# Designing a minibinder against a GrpB family protein

The target is a GrpB family protein from Hymenobacter sp.

Target sequence: MINETDIIELAPYSPDYPQRYAAEVGRLQPVLSPMVPVFHHVGSTAVPGLAAKPTIDIAASVTEFPLPPTLTAVLEQLGYLYWADNPAADYQLFIKGVPRTHHLHVYGPHSARLRDKLVFRDFLRRKPEVAAAYELLKYQLAAGFRTDREGYTEGKTAFVRQILHLAHQL

Starting binder sequence: MKKLTEEEKIDKIRKHLQRIKYHLELDTKILGKETVLGMIEYDLELIETILKNGEGPDDDYDDSY

The two are predicted to dock like this:
């Protein structure tokens, strides 16, 4: 059950996150090589100094989307559980670890969703004061939605939308 | 959009109201007044959708931000 209710807790930024990202990409690259993957570190662990749930978010842009079932089976052997109940049709989510250590997000070659994640990440990287505001919001959401992961995640949407709006104006 | 029971409507509206309270605490000197207002307006629009239609938005669970 990949949407289990568990305690939402943020951890301080770890300087090990870039190395953990790179190591996992090293494991993923040979599996996904037939799809000519381009990997990105996304999410809050990709923003130095930003507190986050300590799950490494990896984005992969691939040439054929969605992934064929044979590749999802190989990803499962690396410990990635495919989230088949994802209501969005424009990405696939694979979850590794209990508790979660990595998310793999797979996108087609021209994904607006991936582009938005990169824009959001880069905006926060360039504006540490905005990253600090996002951190405050995330702490508030973690306290208010402590056992409600879906409510926590939905609570970030308004902020994300407004940052993307602001970034597109610049 | 999914259909909601009365209890589910109340619950979702309470969550949006709580988020508005959090948005009001954000520093407008850092984010700008229009940014914070846009966040509040988003939650208000979702509340109005629930009240008007008896339906909530589909869950677009994207935990990668």

All structures and outcomes here are computed rather than measured, with each mutation judged by comparing the scores of predicted interfaces.

## Step 1: L31K

L31K underperforms the starting design in silico by a wide margin. The binder's Leu31, in a loop, rests against the target's Val130, Ala133 and Phe159, and with lysine there the complex cannot be modelled reliably. A charged side chain is probably a poor match for this nonpolar patch. The starting design remains the current lead.

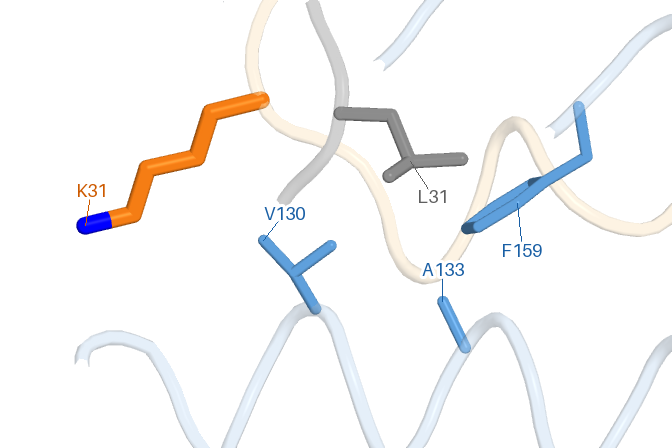
L31K overlaid on the earlier pose near the target's Val130, Ala133 and Phe159, with the old side chain gray, the new one orange and target residues blue. In every panel, a dashed line is a polar contact in that particular model; the discussion ignores those that don't recur across predictions.

## Step 2: M39D

By the score, M39D is far inferior to the current lead. Met39, on the binder's second helix, lies against the target's Ala158, Phe159 and Gln162. The aspartate variant yields no trustworthy placement, plausibly because a short, charged group cannot replace a long, greasy one beside Phe159. Methionine stays.

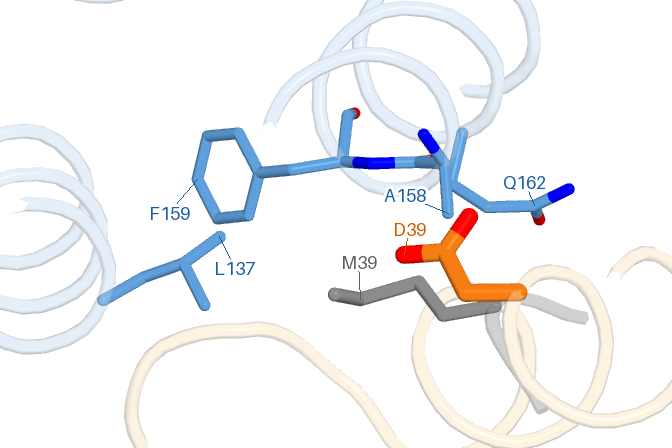
M39D overlaid on the earlier pose, with the target's Leu137, Ala158, Phe159 and Gln162.

## Step 3: K29N

K29N scores level with the current lead. Neither lysine nor asparagine at this binder loop position keeps a consistent contact with the target, so there seems little to gain or lose. The mutation is not adopted.

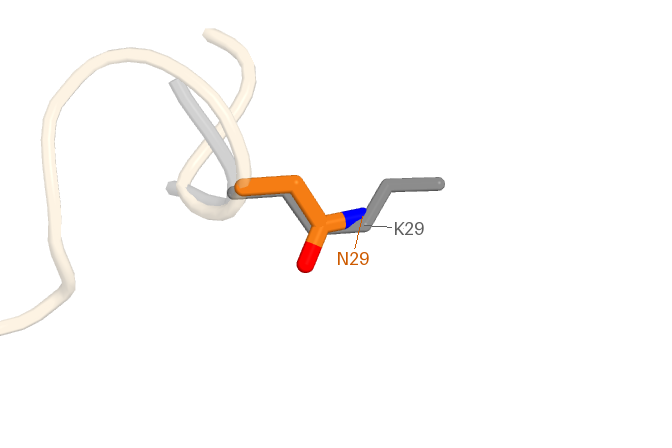
K29N, with no target residue near enough to be shown.

## Step 4: Y61L

Y61L makes no appreciable difference in silico. In the binder's C-terminal tail, Tyr61 leans on the target's Glu150, whereas leucine settles against Lys156, Thr157 and Val160. The binder's Asp60 also gains a backbone hydrogen bond to the target's Arg113. One set of contacts apparently substitutes for the other, and tyrosine is kept.

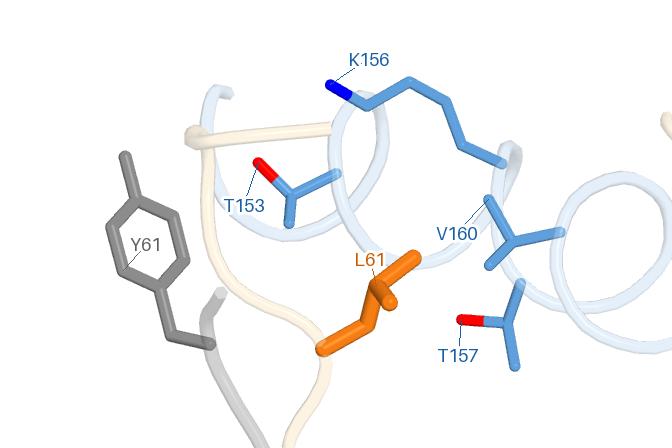
Y61L with the earlier binder overlaid on the new pose, beside the target's Thr153, Lys156, Thr157 and Val160.

## Step 5: Y61W

With Y61W, the score again holds steady. Tryptophan gives up the contact with the target's Glu150 and only grazes Thr153. Since three different side chains do about equally well, binder position 61 looks permissive, and the current lead stands.

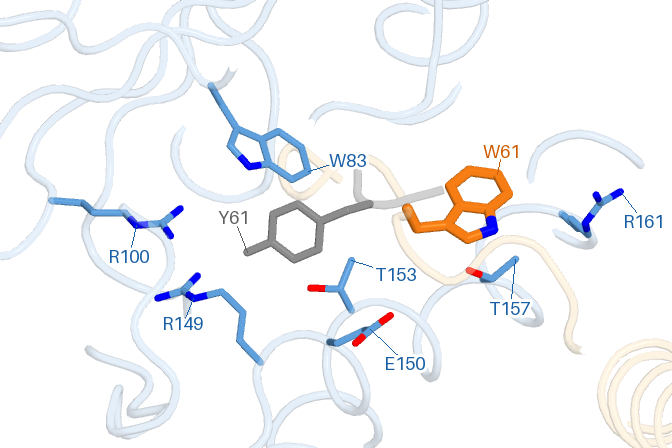
Y61W among target residues including Trp83, Arg149, Glu150 and Thr153.

## Step 6: S64E

S64E is inferior by the score. The binder's Ser64, near the end of the tail, makes a backbone-to-backbone hydrogen bond with the target's Gly43, touches Asp57, His105 and Lys117, and hydrogen-bonds to Lys117. Glutamate lies against His103 and His105 but loses both hydrogen bonds and brings its negative charge close to Asp57.

The binder's Arg19 gains some packing on the target's Gly151, which does not make up the difference. Extra bulk and charge repulsion are both plausible causes, and serine is retained.

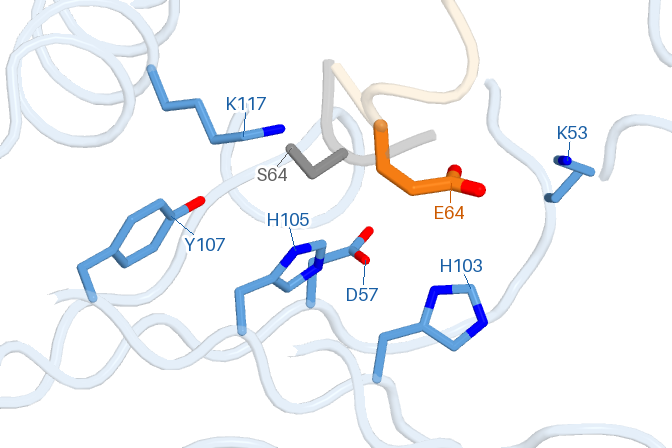
S64E with the target's Asp57, His103, His105 and Lys117 among its neighbours.

## Step 7: D59F

The D59F variant ties with the current lead. Asp59, in the binder's tail, sits near the target's similarly charged Glu150 and Glu154. Phenylalanine removes that apparent repulsion and packs against both glutamates and Thr153. The contacts look more favorable and do not explain the flat result, so aspartate stays.

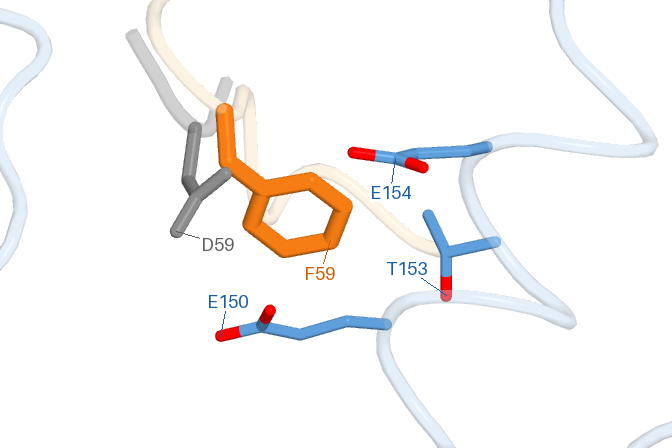
D59F beside the target's Glu150, Thr153 and Glu154.

## Step 8: Y22Q

In silico, Y22Q underperforms heavily and is discarded. Tyr22, on the binder's first helix, hydrogen-bonds to the backbone of the target's Gln140 and packs against Gln140 and Leu141. Glutamine preserves the hydrogen bond but not the packing, which suggests that the ring matters.

Elsewhere, the binder's Ile30 and Leu31 both lose the target's Val130, while the binder's Gln18 picks up the target's Phe145.

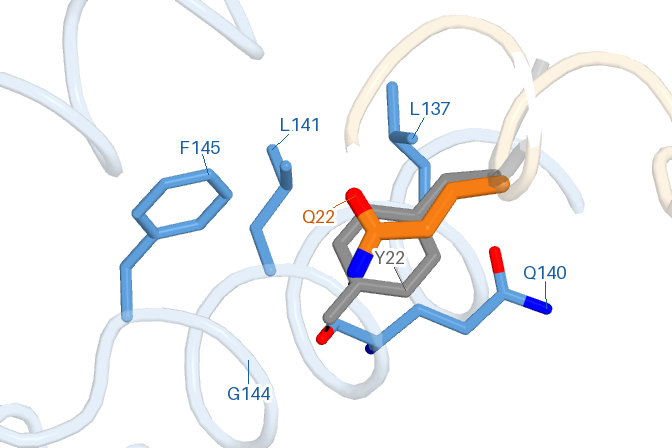
Y22Q near the target's Leu137, Gln140, Leu141, Gly144 and Phe145.

## Step 9: D63N

D63N leaves the score essentially unchanged. Asp63, in the binder's tail, forms salt bridges with the target's Lys53, Arg149 and Lys156 and a hydrogen bond with Thr153. Neutral asparagine makes only glancing contacts, with Arg149 and Thr153 among others. The contacts do not account for such a loss costing so little. The current lead keeps aspartate.

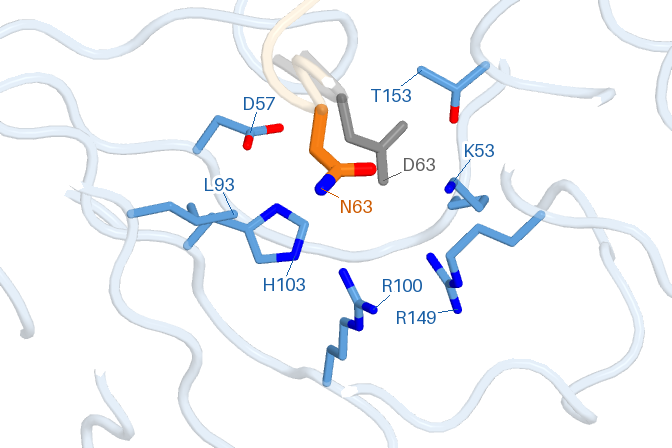
D63N among target residues including Lys53, Asp57, Arg149 and Thr153.

## Step 10: Y65I

Y65I underperforms the current lead in silico. The binder's last residue, Tyr65, packs against the target's Lys117, Phe120 and Val160, while its backbone hydrogen-bonds to Tyr134 and Lys156. Isoleucine keeps all of this except Lys117, with which the binder's Ser64 also stops packing. A smaller hydrophobic side chain seems to fill the site less well, so it is not taken forward.

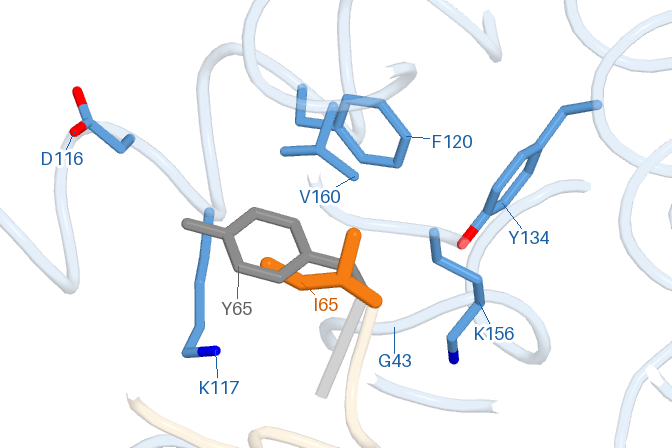
Y65I with target residues including Lys117, Phe120, Tyr134, Lys156 and Val160.

## Step 11: Y22R

Y22R proves greatly inferior by the score. Arginine merely brushes the target's Gln140, Leu141, Gly144 and Phe145, without the tyrosine's hydrogen bond or close packing. The binder's Lys15, Glu25 and Ile30 lose their contacts with the target's Phe145, Gln140 and Val130, respectively, although the binder's Tyr61 gains a hydrogen bond to the target's Glu150.

Both flexible, polar replacements disturb neighbouring contacts, so the rigid ring probably helps seat the first helix. Tyr22 stays.

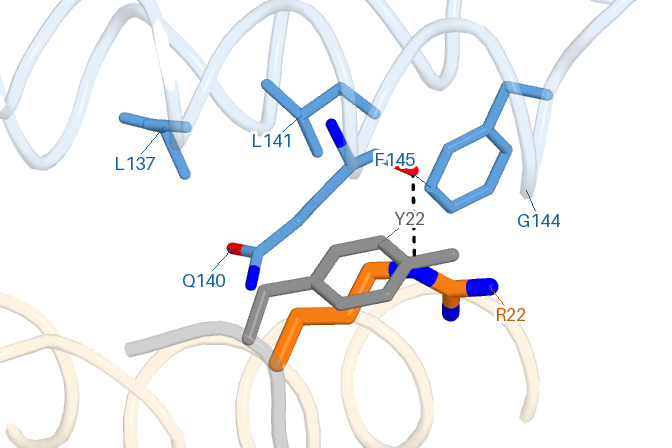
Y22R beside the target's Gln140, Leu141, Gly144 and Phe145.

## Step 12: Y65N

Asparagine at the binder's C-terminus, Y65N, gives an inferior score and is set aside. Like isoleucine, it keeps the backbone hydrogen bonds and the packing with the target's Phe120 and Val160, but loses Lys117.

The tail also shifts its contacts. The binder's Asp62 loses its salt bridge to the target's Arg113, and the binder's Ser64 leaves the target's His105 and moves its backbone hydrogen bond from Gly43 to Ser44.

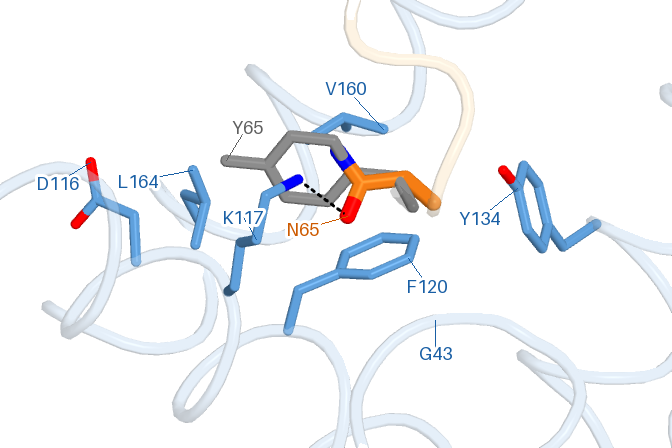
Y65N among target residues including Lys117, Phe120, Tyr134 and Val160.

## Step 13: R19G

R19G performs on a par with the current lead. Arg19, on the binder's first helix, packs against the target's Phe145, Glu154 and Gly155, hydrogen-bonds to the Gly151 backbone and forms a salt bridge with Glu154. Glycine holds none of these contacts. Meanwhile, the binder's His23 gains the target's Leu137, and the binder's Thr35 loses the target's Gln162.

Arginine may contribute less than its contacts imply, perhaps because immobilizing and dehydrating it is costly. Glycine is not adopted.

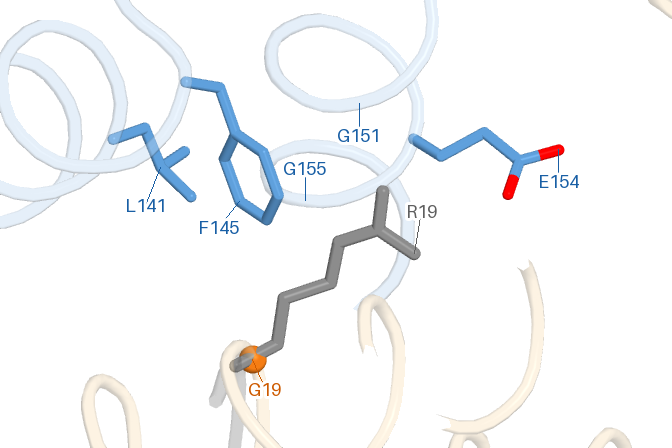
R19G near the target's Leu141, Phe145, Gly151, Glu154 and Gly155.

## Step 14: L26Y

L26Y underperforms sharply in silico. The binder's Leu26, just past the first helix, lightly touches the target's Ala133, Leu136 and Leu137, whereas tyrosine only skims Gln140. The binder's Ile30 loses the target's Val130, and new salt bridges from the binder's Lys12 to the target's Glu150 and Glu154 bring no rescue. The ring may be too bulky for this spot, and leucine remains.

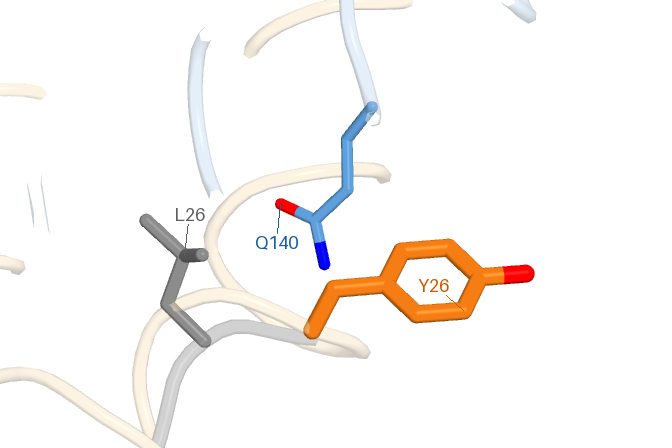
L26Y with the earlier binder overlaid on the new pose, next to the target's Gln140.

## Step 15: Y65T

By the score, Y65T is inferior to the current lead. Threonine keeps the backbone hydrogen bonds to the target's Tyr134 and Lys156 and adds one to Ser44, but packs only against Val160. All three smaller replacements retain the original backbone bonds yet lose Lys117 and score lower. This points to the reach of the aromatic ring as the useful feature, and the binder keeps Tyr65.

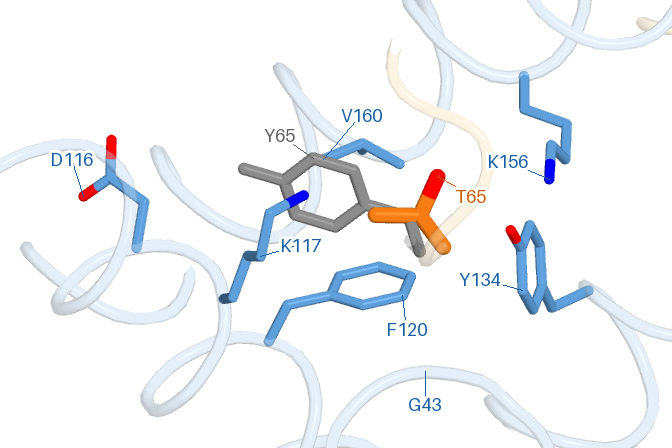
Y65T with target residues including Lys117, Phe120, Tyr134, Lys156 and Val160.

## Step 16: I30A

I30A outperforms the current lead in silico. The binder's loop residue Ile30 rests on the target's Glu129 and Val130, and alanine keeps only Glu129. In exchange, the binder's Leu26 now packs properly against the target's Leu136 and Leu137. Trimming one side chain may let its neighbour settle onto this hydrophobic surface. The I30A design becomes the current lead.

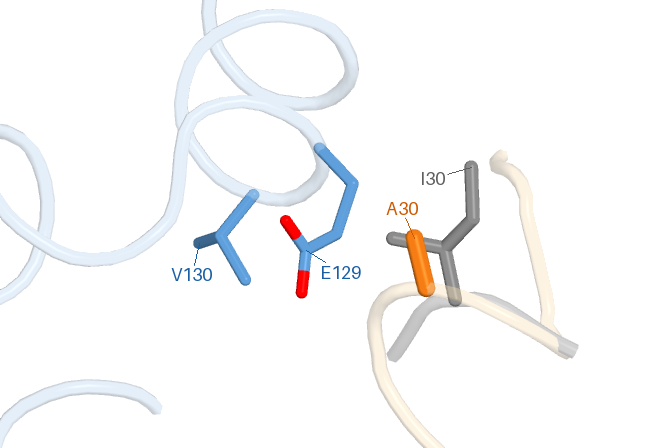
I30A beside the target's Glu129 and Val130.

## Step 17: R19Y

Added to I30A, R19Y is superior by the score. Tyrosine gives up arginine's salt bridge, but keeps the hydrogen bond to the target's Gly151 backbone and the packing with Phe145, Glu154 and Gly155, and it adds Leu141. The binder's Lys12 now pairs with the target's Glu154, and the binder's Gln18 meets the target's Phe145.

Given that glycine was tolerated earlier, the likely reading is that arginine adds little here, while a ring makes better use of the nonpolar surface. The current lead now carries I30A/R19Y.

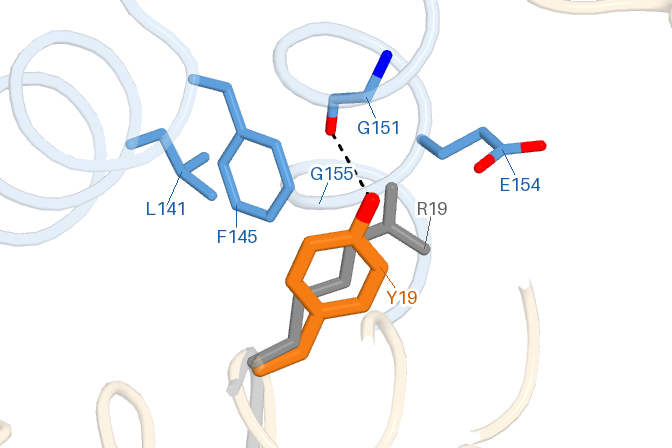
R19Y against the target's Leu141, Phe145, Gly151, Glu154 and Gly155.

## Step 18: D63N

On the I30A/R19Y background, D63N scores about even with the current lead. The binder's Asp63 here forms salt bridges with the target's Arg149 and Lys156 and hydrogen-bonds to Thr153, which asparagine only just reaches. The binder's Lys12 also loses its pairing with the target's Glu154. As before, the lost contacts do not show up in the outcome, and aspartate stays.

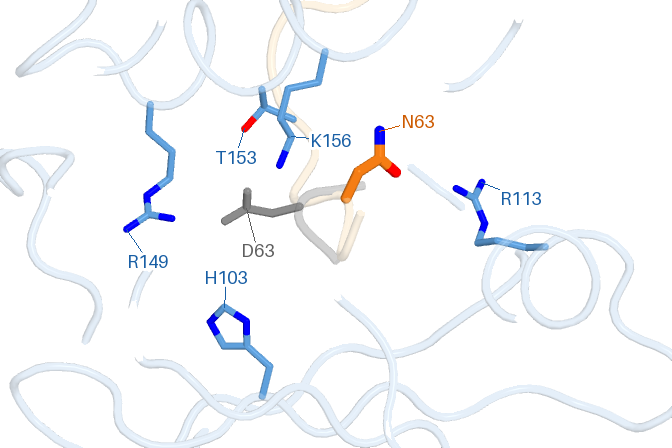
D63N near the target's His103, Arg113, Arg149, Thr153 and Lys156.

## Step 19: G56Y

The G56Y variant outperforms the current lead in silico. Gly56, in the loop leading into the binder's tail, has no lasting target contact, whereas tyrosine lies against the target's Glu154. The binder's Lys12 gains a salt bridge to the target's Glu150, and the binder's Asp60 gains a backbone hydrogen bond to the target's Tyr91.

The binder's Tyr61 trades the target's Thr153 for Trp83, and the binder's Gln18 leaves the target's Phe145. The benefit could come from the new packing, from a less flexible tail, or from both. G56Y is carried forward.

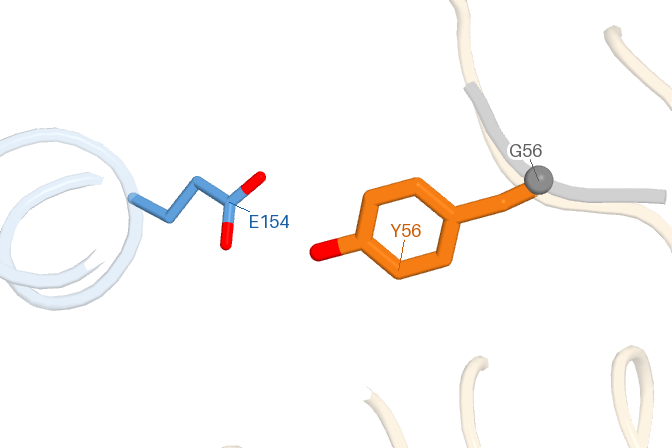
G56Y next to the target's Glu154.

## The final design

The best design overall is R19Y/I30A/G56Y. It is far superior to the starting design by the score, and its interface is predicted with confidence.

Final binder sequence: MKKLTEEEKIDKIRKHLQYIKYHLELDTKALGKETVLGMIEYDLELIETILKNGEYPDDDYDDSY

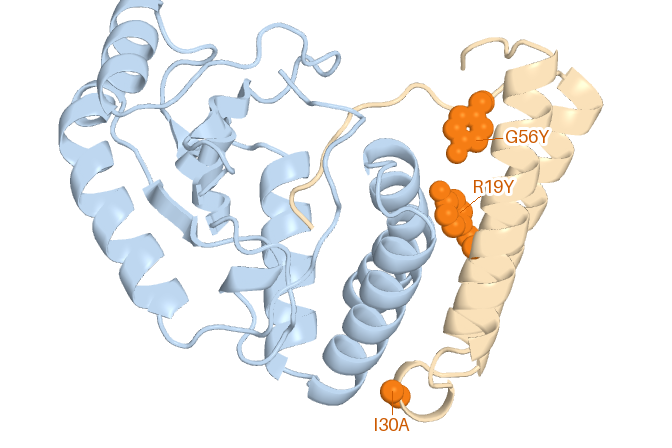
The whole final complex, with the target pale blue, the binder pale orange and the side chains that differ from the start as orange spheres.

## What this target wants from a binder

The predictions favor nonpolar and aromatic packing along the target's helices. The binder's Leu31 and Met39 flank the target's Phe159, and its Tyr22 lies on Gln140 and Leu141. In the tail, Tyr65 spans the target's Lys117, Phe120 and Val160, with a small serine preferred to glutamate at position 64.

Around those anchors, the predictions favor tyrosine at binder position 19 against the target's Leu141 and Phe145, and at position 56 against Glu154. A small alanine at 30 is favored alongside leucine at 26, which reaches the target's Leu136 and Leu137.

The changes to avoid, by these predictions, are charge at binder positions 31 and 39, flexible polar residues at 22, a bulky ring at 26, glutamate at 64 and smaller side chains at 65. Positions 29, 59, 61 and 63 tolerate the substitutions tried, so even a well-connected residue such as Asp63 may add little to predicted binding.